Engineer: The target is a DUF3850 domain-containing protein from Nostoc sp.

Target sequence: MITTTIHTLKTVEPYFSQVREKKKTFEIRRDDRYYKVGDILKLLKYDARQQKFSGDEVLAEVTHILDNYPALEYGYVVLSIKLLE

Starting minibinder: EVSLEELFDKLAKMLKKFGEEAAELFTKAVKKVEGKDEKKFILAMAVAAAIMANAKATGNREEFLKSLEKQLKLVLDDGAEELLAQEDFDADNQ

Predicted starting complex, target first:
């Protein structure tokens, strides 16, 4: 039985807006969460300068996971995502 | 050992099998940073591989070339070096 997990992630500009506007279809993250295809990313807009969340969020579904890519730093994955509207 | 050249060649061959225009677009884009910005070179390869793998896994190939071009532009643009620096929220247990 596969259960859907919701992962809450800090997302800084310009990447938050790029995802919200459907310009960006991937996220590169350290996989300390055991991401699975079908999981949901809750991306929270984060202002790193003020160290505050804006309150804006978007939801995206993980459609594919590229893990263990040899040249990519160990532990990182490329998550393919589809924005949920 | 020169593993980056092997990864590039392997990915370019896979992209060519997927579509000759895709391989040309990828090669042209990453040649701009090859030998100049290793981090962006690696990120571009990883993103291209992910886009191709997603298209294979989902069966959605209709927008593959446009998606590849758009995503490579995002990776290769100035300011993209922070893609790996984004912090994660621990929400798996909540």
């Amino acid at each position: 039985m596969i259960t859907t997990t919701i992962h809450t992630l800090k997302t800084v500009e310009p990447y938050f807006s790029q995802v919200r506007e459907k310009k960006k279809t991937f996220e590169i993250r350290r996989d300390d969460r055991y991401y699975k295809v079908g999981d949901i990313l809750k991306l929270l807009k984060y202002d790193a300068r003020q160290q505050k969340f804006s309150g804006d969020e978007v939801l995206a579904e993980v459609t594919h996971i590229l893990d263990n890519y040899p040249a990519l730093e160990y532990g990182y994955v490329v998550l393919s995502i589809k924005l949920l509207e | 050992e020169v593993s980056l050249e092997e990864l590039f060649d392997k990915l370019a061959k896979m992209l060519k099998k997927f579509g000759e225009e895709a391989a040309e677009l990828f090669t042209k884009a990453v040649k701009k940073v090859e030998g100049k910005d290793e981090k962006k070179f690696i990120l571009a390869m990883a993103v291209a591989a992910a886009i191709m793998a997603n298209a294979k896994a989902t069966g959605n190939r209709e927008e593959f070339l446009k998606s590849l071009e758009k995503q490579l532009k995002l990776v290769l643009d100035d300011g993209a070096e922070e893609l790996l620096a984004q912090e994660d929220f621990d929400a798996d247990n909540q």

Analyst: All structures and binding changes here are computed predictions, not measurements.

Engineer: If A44M/N54K/G79D goes into the binder, is the complex more or less stable? N54 hydrogen-bonds to target T63 and rests against H64 and S80; the other two have no steady contact.

Analyst: Much less stable, by prediction, with no reliable pose. Lysine may fit poorly where the short, neutral asparagine sits, but the three replacements cannot be separated.

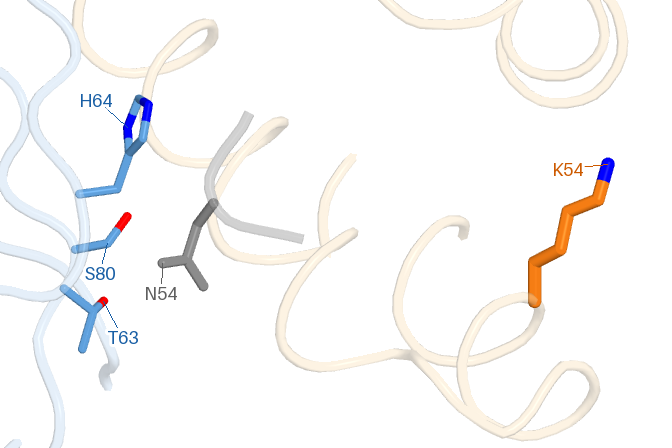
N54K overlaid on the earlier pose, with the old side chain gray, the new orange, and target T63, H64 and S80 blue. These views use one predicted model apiece and draw its polar contacts as dashes; some don't hold up in repeat predictions, and the text doesn't count them.

Engineer: Is L11M/G79F a better binder than the incumbent, still the starting design? L11 grazes target Y69, and G79 has no regular partner.

Analyst: No, it is predicted to be poorer. M11 makes no lasting contact, and F79 only brushes target Y15. Binder E87 loses its salt bridge to target K10, and binder F89 its backbone hydrogen bond to target R33, which may explain the drop.

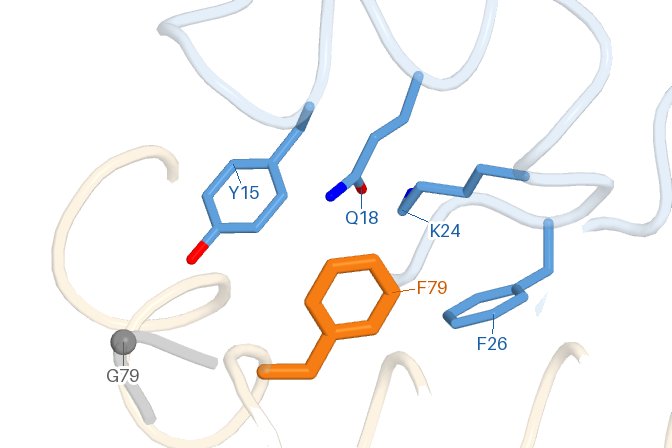
G79F near target Y15, Q18, K24 and F26, with the old binder overlaid on the new pose.

Engineer: L4W/L43Y/S67Y: good idea or bad for binding? The old contacts are all light: L4 with target A71, L43 with target I28 and L72, S67 with target T25.

Analyst: Bad idea; predicted binding drops sharply, and no dependable pose emerges. Three large aromatics may need more room than these sites offer.

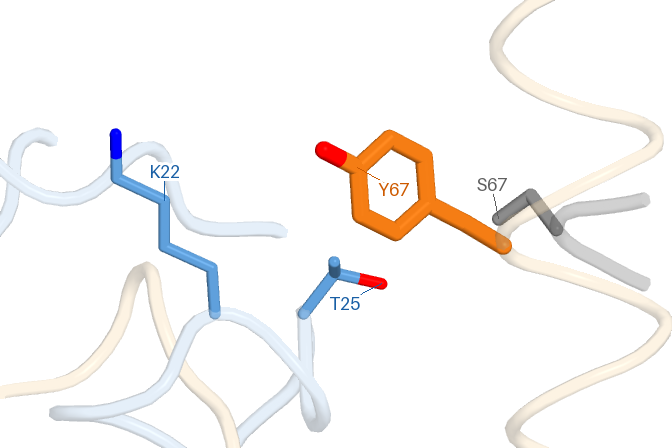
S67Y overlaid on the earlier pose, beside target K22 and T25.

Engineer: Identify the impact of S67Q/L74F/E87D. S67 skims target T25, L74 lies against target Q18 and K24, and E87 forms that salt bridge with K10.

Analyst: Predicted binding strength decreases greatly. Q67 still skims T25, F74 meets target Q18 and K23, and D87 loses the bridge. Aspartate may be too short for it, and the ring may be awkwardly large.

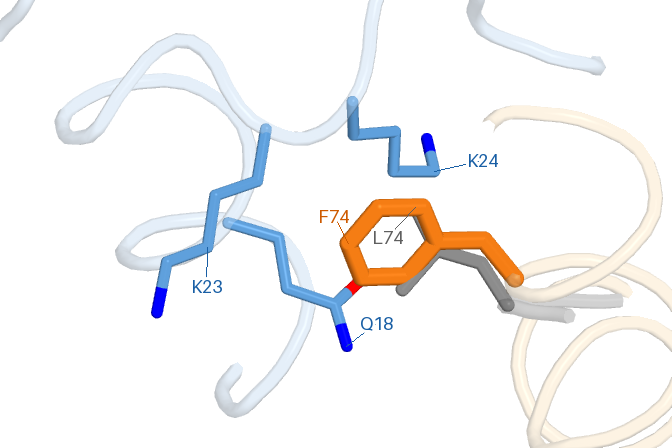
L74F with target Q18, K23 and K24.

Engineer: Is binding diminished in I42K/K70Q/Q71N? I42 touches target A71, and K70 target K23. Binder Q71 hydrogen-bonds to target K23 and T25 and lies along K24 to F26.

Analyst: No, predicted binding is enhanced, and this variant becomes the incumbent. K42 still touches target A71, while Q70 only grazes K23. N71 hydrogen-bonds to target T25's backbone and side chain and contacts F26. The shorter amide may fit better, and removing K70 may ease repulsion from the target's lysines, though neither effect is isolated.

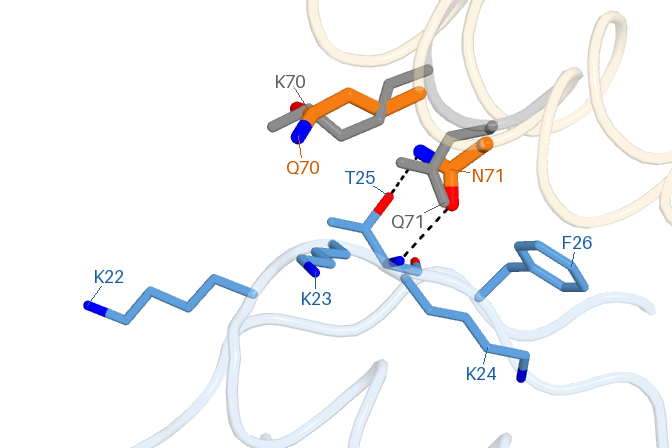
Q71N and K70Q along target K22 to F26.

Engineer: Does K42L/N54Q make the complex more or less stable? K42 contacts target A71, and N54 still engages target T63, H64 and S80.

Analyst: Less stable, as modelled. Both new residues keep those partners, but binder A53 loses target H64. Glutamine's extra carbon may nudge helix 3 away, although losing the lysine could also matter.

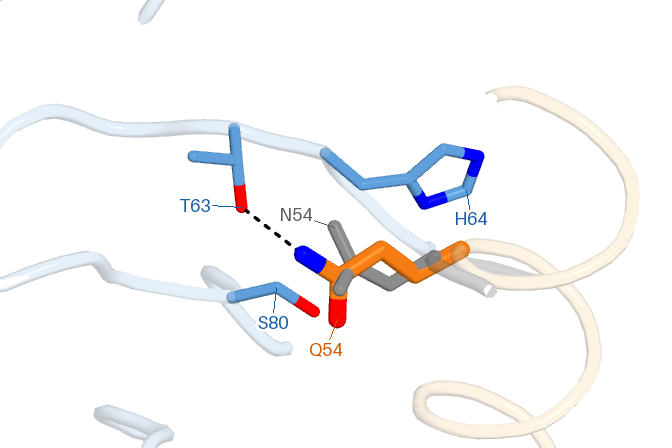
N54Q with target T63, H64 and S80.

Engineer: Does N71Y/D88Y bind better than the incumbent? N71 holds target T25 and F26, while D88 touches target L9 and sits near the target's like-charged D32.

Analyst: No, it is predicted to be far poorer. Y71 keeps F26 but loses both hydrogen bonds to T25, and Y88 meets target Y76. Aromatic contact probably cannot make up for those bonds.

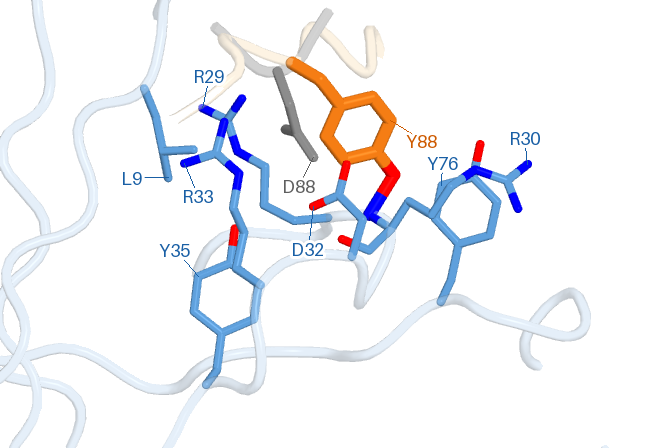
D88Y amid target L9, R29, R30, D32 and Y76.

Engineer: Is E87A/F89D a good or bad idea? E87 now only brushes target K10 and R29. F89 lies against target K10 and F53 and shares a backbone hydrogen bond with target L9.

Analyst: Good idea; predicted affinity rises, and both replacements carry forward. A87 nestles against target R29 and Y76, and D89 forms a salt bridge with K10. Binder D88 gains a salt bridge to target R30 and a hydrogen bond to Y76. Helix 5 seems to resettle so that its acids meet positive charges.

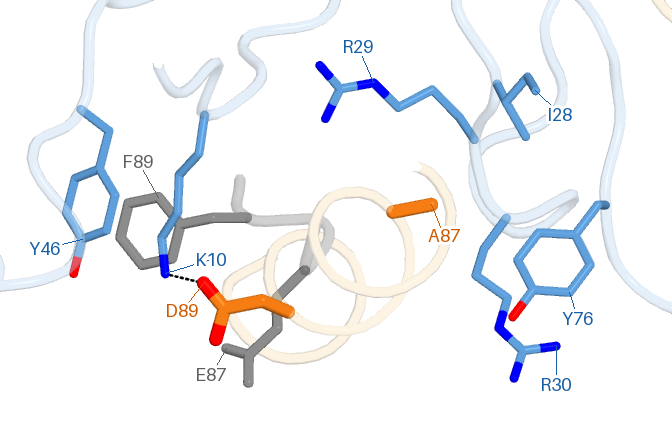
F89D and E87A near target K10, R29, R30 and Y76, with the old binder overlaid on the new pose.

Engineer: What is the impact of N54H/N71V/N93L? N54 hydrogen-bonds to target T63, N71 to target T25, and N93 touches target K10.

Analyst: Computed binding strength decreases steeply, leaving the pose uncertain. Replacing two hydrogen-bonding amides at once is a plausible cause: valine's side chain cannot make such bonds, and histidine has a different shape.

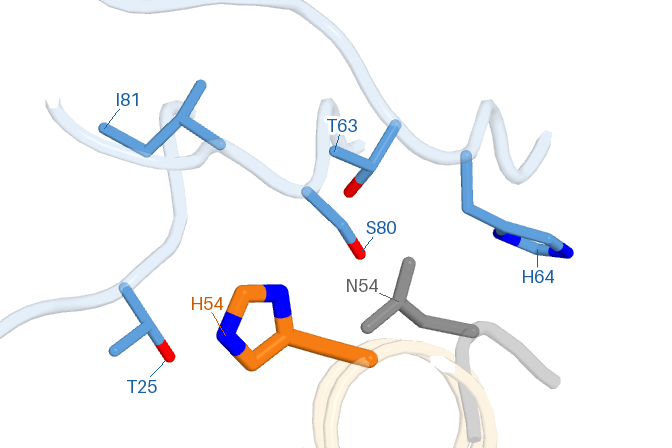
N54H with target T25, T63, H64, S80 and I81.

Engineer: Does L74Y/L84G diminish binding? L74 contacts target Q18 and K24, and L84 leans on target Y76.

Analyst: Yes, it is diminished in the prediction. Y74 adds target Y15 and F26 to those partners, but G84 loses Y76. Glycine removes a hydrophobic side chain and may loosen helix 5, so the tyrosine is not necessarily responsible.

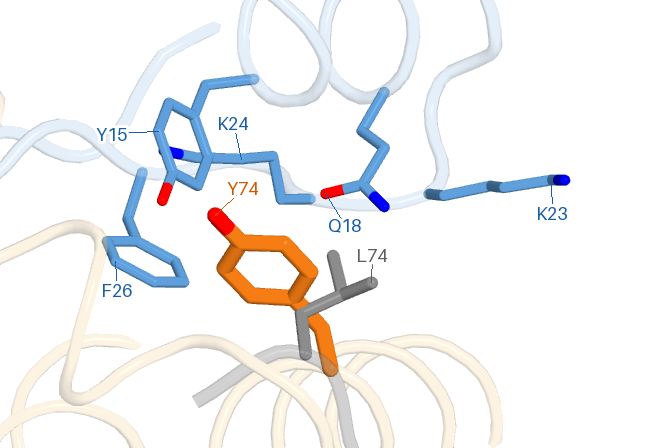
L74Y among target Y15, Q18, K23, K24 and F26.

Engineer: With D78S/L83M, is the complex more or less stable? Both old residues rest against target Y15.

Analyst: About equally stable, by prediction, so the incumbent stays. S78 only skims target Y15 and Q18, while M83 contacts target Y15 and F26 and hydrogen-bonds to Y15 through its backbone. The gains and losses may cancel.

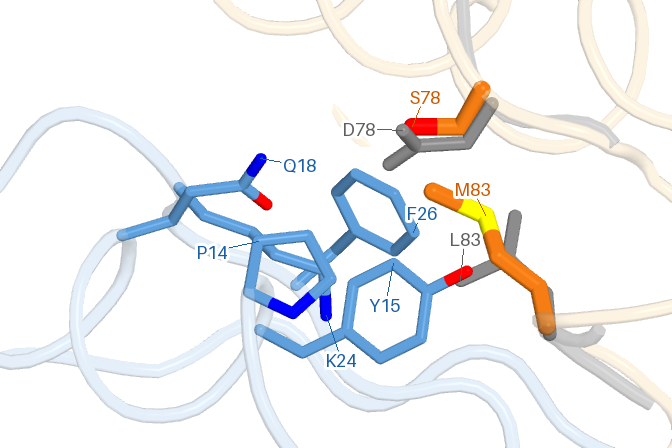
L83M and D78S near target Y15, Q18 and F26.

Engineer: Is A46F/N71D/D78I a better binder than the incumbent? A46 sits against target Y69 and L72, N71 bonds to target T25, and D78 touches target Y15.

Analyst: No, its expected binding is far poorer. Yet F46 adds target L66, V77 and V78, D71 keeps the hydrogen bonds, and I78 keeps Y15, so the contacts explain little. Crowding by the ring or partial burial of the new charge could be costly.

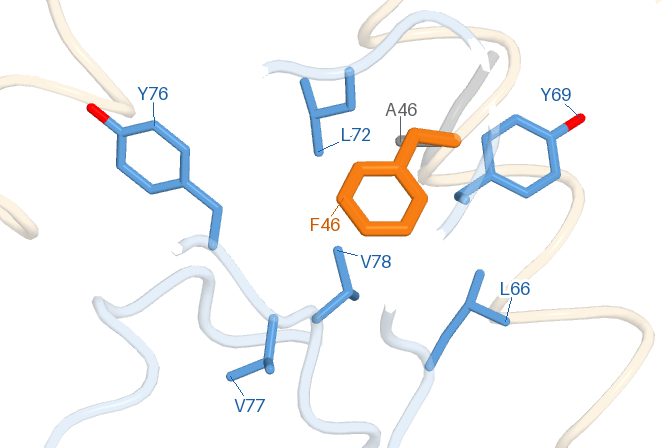
A46F among target L66, Y69, L72, V77 and V78.

Engineer: L7K/N54Q/N71Q: good or bad for binding? L7 lies on target P70 and A71, and the asparagines bond to target T63 and T25, respectively.

Analyst: Bad; predicted binding falls a long way, with no trustworthy pose. Lysine brings charge to a nonpolar patch, and both longer amides may overshoot their best fit.

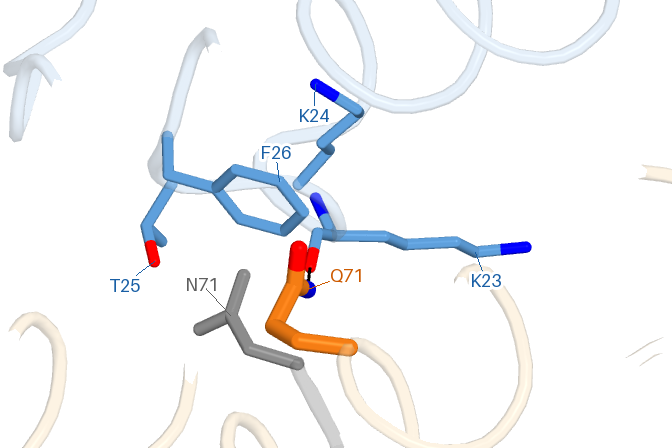
N71Q beside target K23, K24, T25 and F26.

Engineer: Identify the effect of F26Y/L74V. The binder's own F26, in helix 2, has no steady target contact; L74 touches target Q18 and K24.

Analyst: Predicted binding strength increases, making this the incumbent. Binder Y26 stays off the interface, while V74 contacts target Y15, K24 and F26. Binder G79 gains a backbone hydrogen bond to Y15. The compact valine may let helix 4 settle closer, though Y26 could help indirectly.

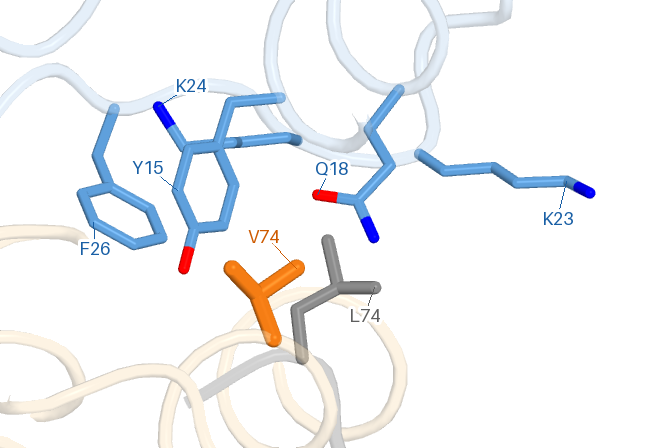
L74V among target Y15, Q18, K23, K24 and F26.

Engineer: Is binding diminished in L43Q/A46R/L84A? L43 contacts target I28, A46 target Y69 and L72, and L84 target Y76.

Analyst: Yes, severely, according to the prediction, and the binder cannot be placed reliably. Two hydrophobic leucines go, and a long, charged arginine probably suits the alanine's nonpolar site poorly.

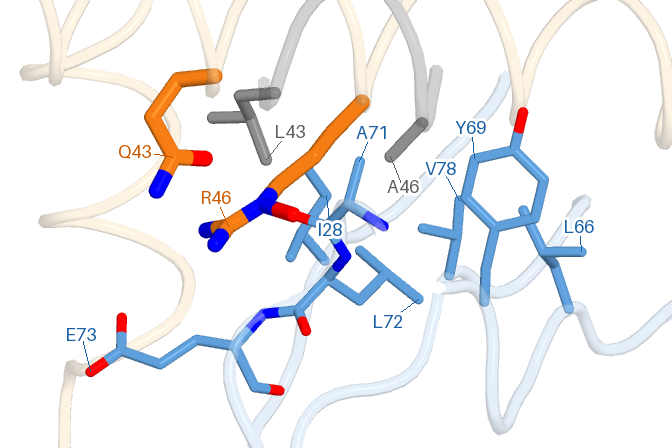
A46R and L43Q near target I28, Y69 and L72.

Engineer: Would L43F/A91Y leave the complex more or less stable? L43 meets target I28, and A91 target R30.

Analyst: Less stable, as computed. F43 touches target I28 and L72, and Y91 target T8 and K10. Binder D90 loses its contact with target L9 and its hydrogen bond to K10's backbone, suggesting that added bulk displaces the end of helix 5.

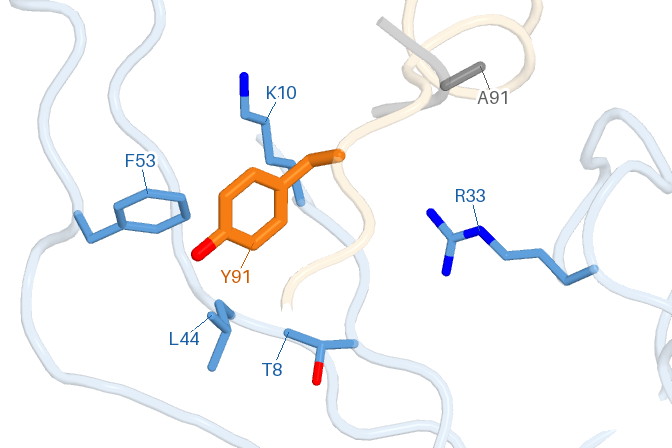
A91Y near target T8, K10 and R33, with the old binder overlaid on the new pose.

Engineer: Does N71G/D88F bind better than the incumbent? N71 bonds to target T25; D88 has a salt bridge to target R30 and a hydrogen bond to target Y76.

Analyst: No, it is modelled as a poorer binder. G71 merely grazes target K23 and F26, and F88 finds no steady partner. Losing both sets of polar bonds is the likely cost.

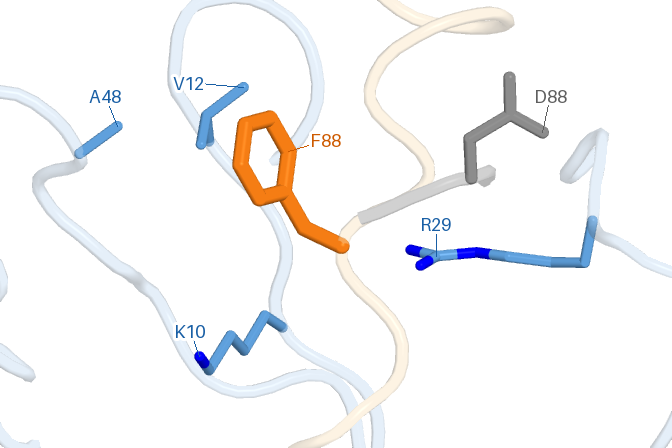
D88F with target K10, V12, R29 and A48, the old binder overlaid on the new pose.

Engineer: Which design is best overall?

Analyst: The one carrying F26Y/I42K/K70Q/Q71N/L74V/E87A/F89D, predicted to bind far better than the start, with a confidently modelled interface.

Its sequence: EVSLEELFDKLAKMLKKFGEEAAELYTKAVKKVEGKDEKKFKLAMAVAAAIMANAKATGNREEFLKSLEQNLKVVLDDGAEELLAQADDDADNQ

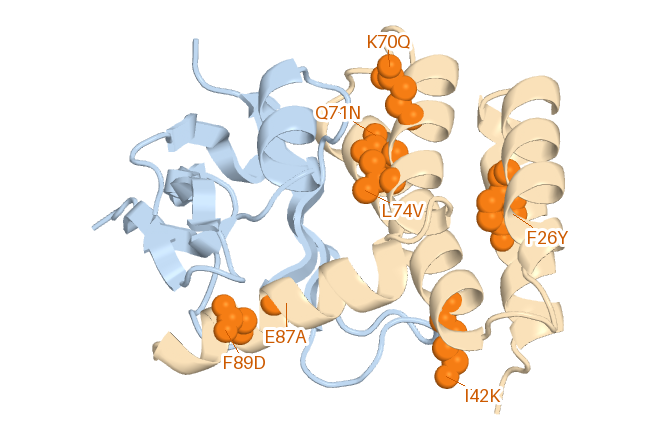
The final complex, target pale blue and binder pale orange, with side chains that differ from the start as orange spheres.

Engineer: What does this target want from a binder?

Analyst: The replacements come in groups, so each preference is an inference. The predictions favor nonpolar binder residues L7, L43 and a small A46 against target I28 and Y69 to L72. They favor short, neutral amides for hydrogen bonding: N54 at target T63, and N71 at target T25. Compact V74 suits target Y15, K24 and F26.

In helix 5, they favor L84 and A87 against target Y76, followed by acids facing basic residues: D88 with target R30, D89 with target K10, and D90 with target R29 and R33.

They disfavor variants that replace either asparagine, enlarge A46, trim L84, or put aromatic rings at binder positions 43, 74 or 88. A larger side chain often touches more of this target without improving predicted binding.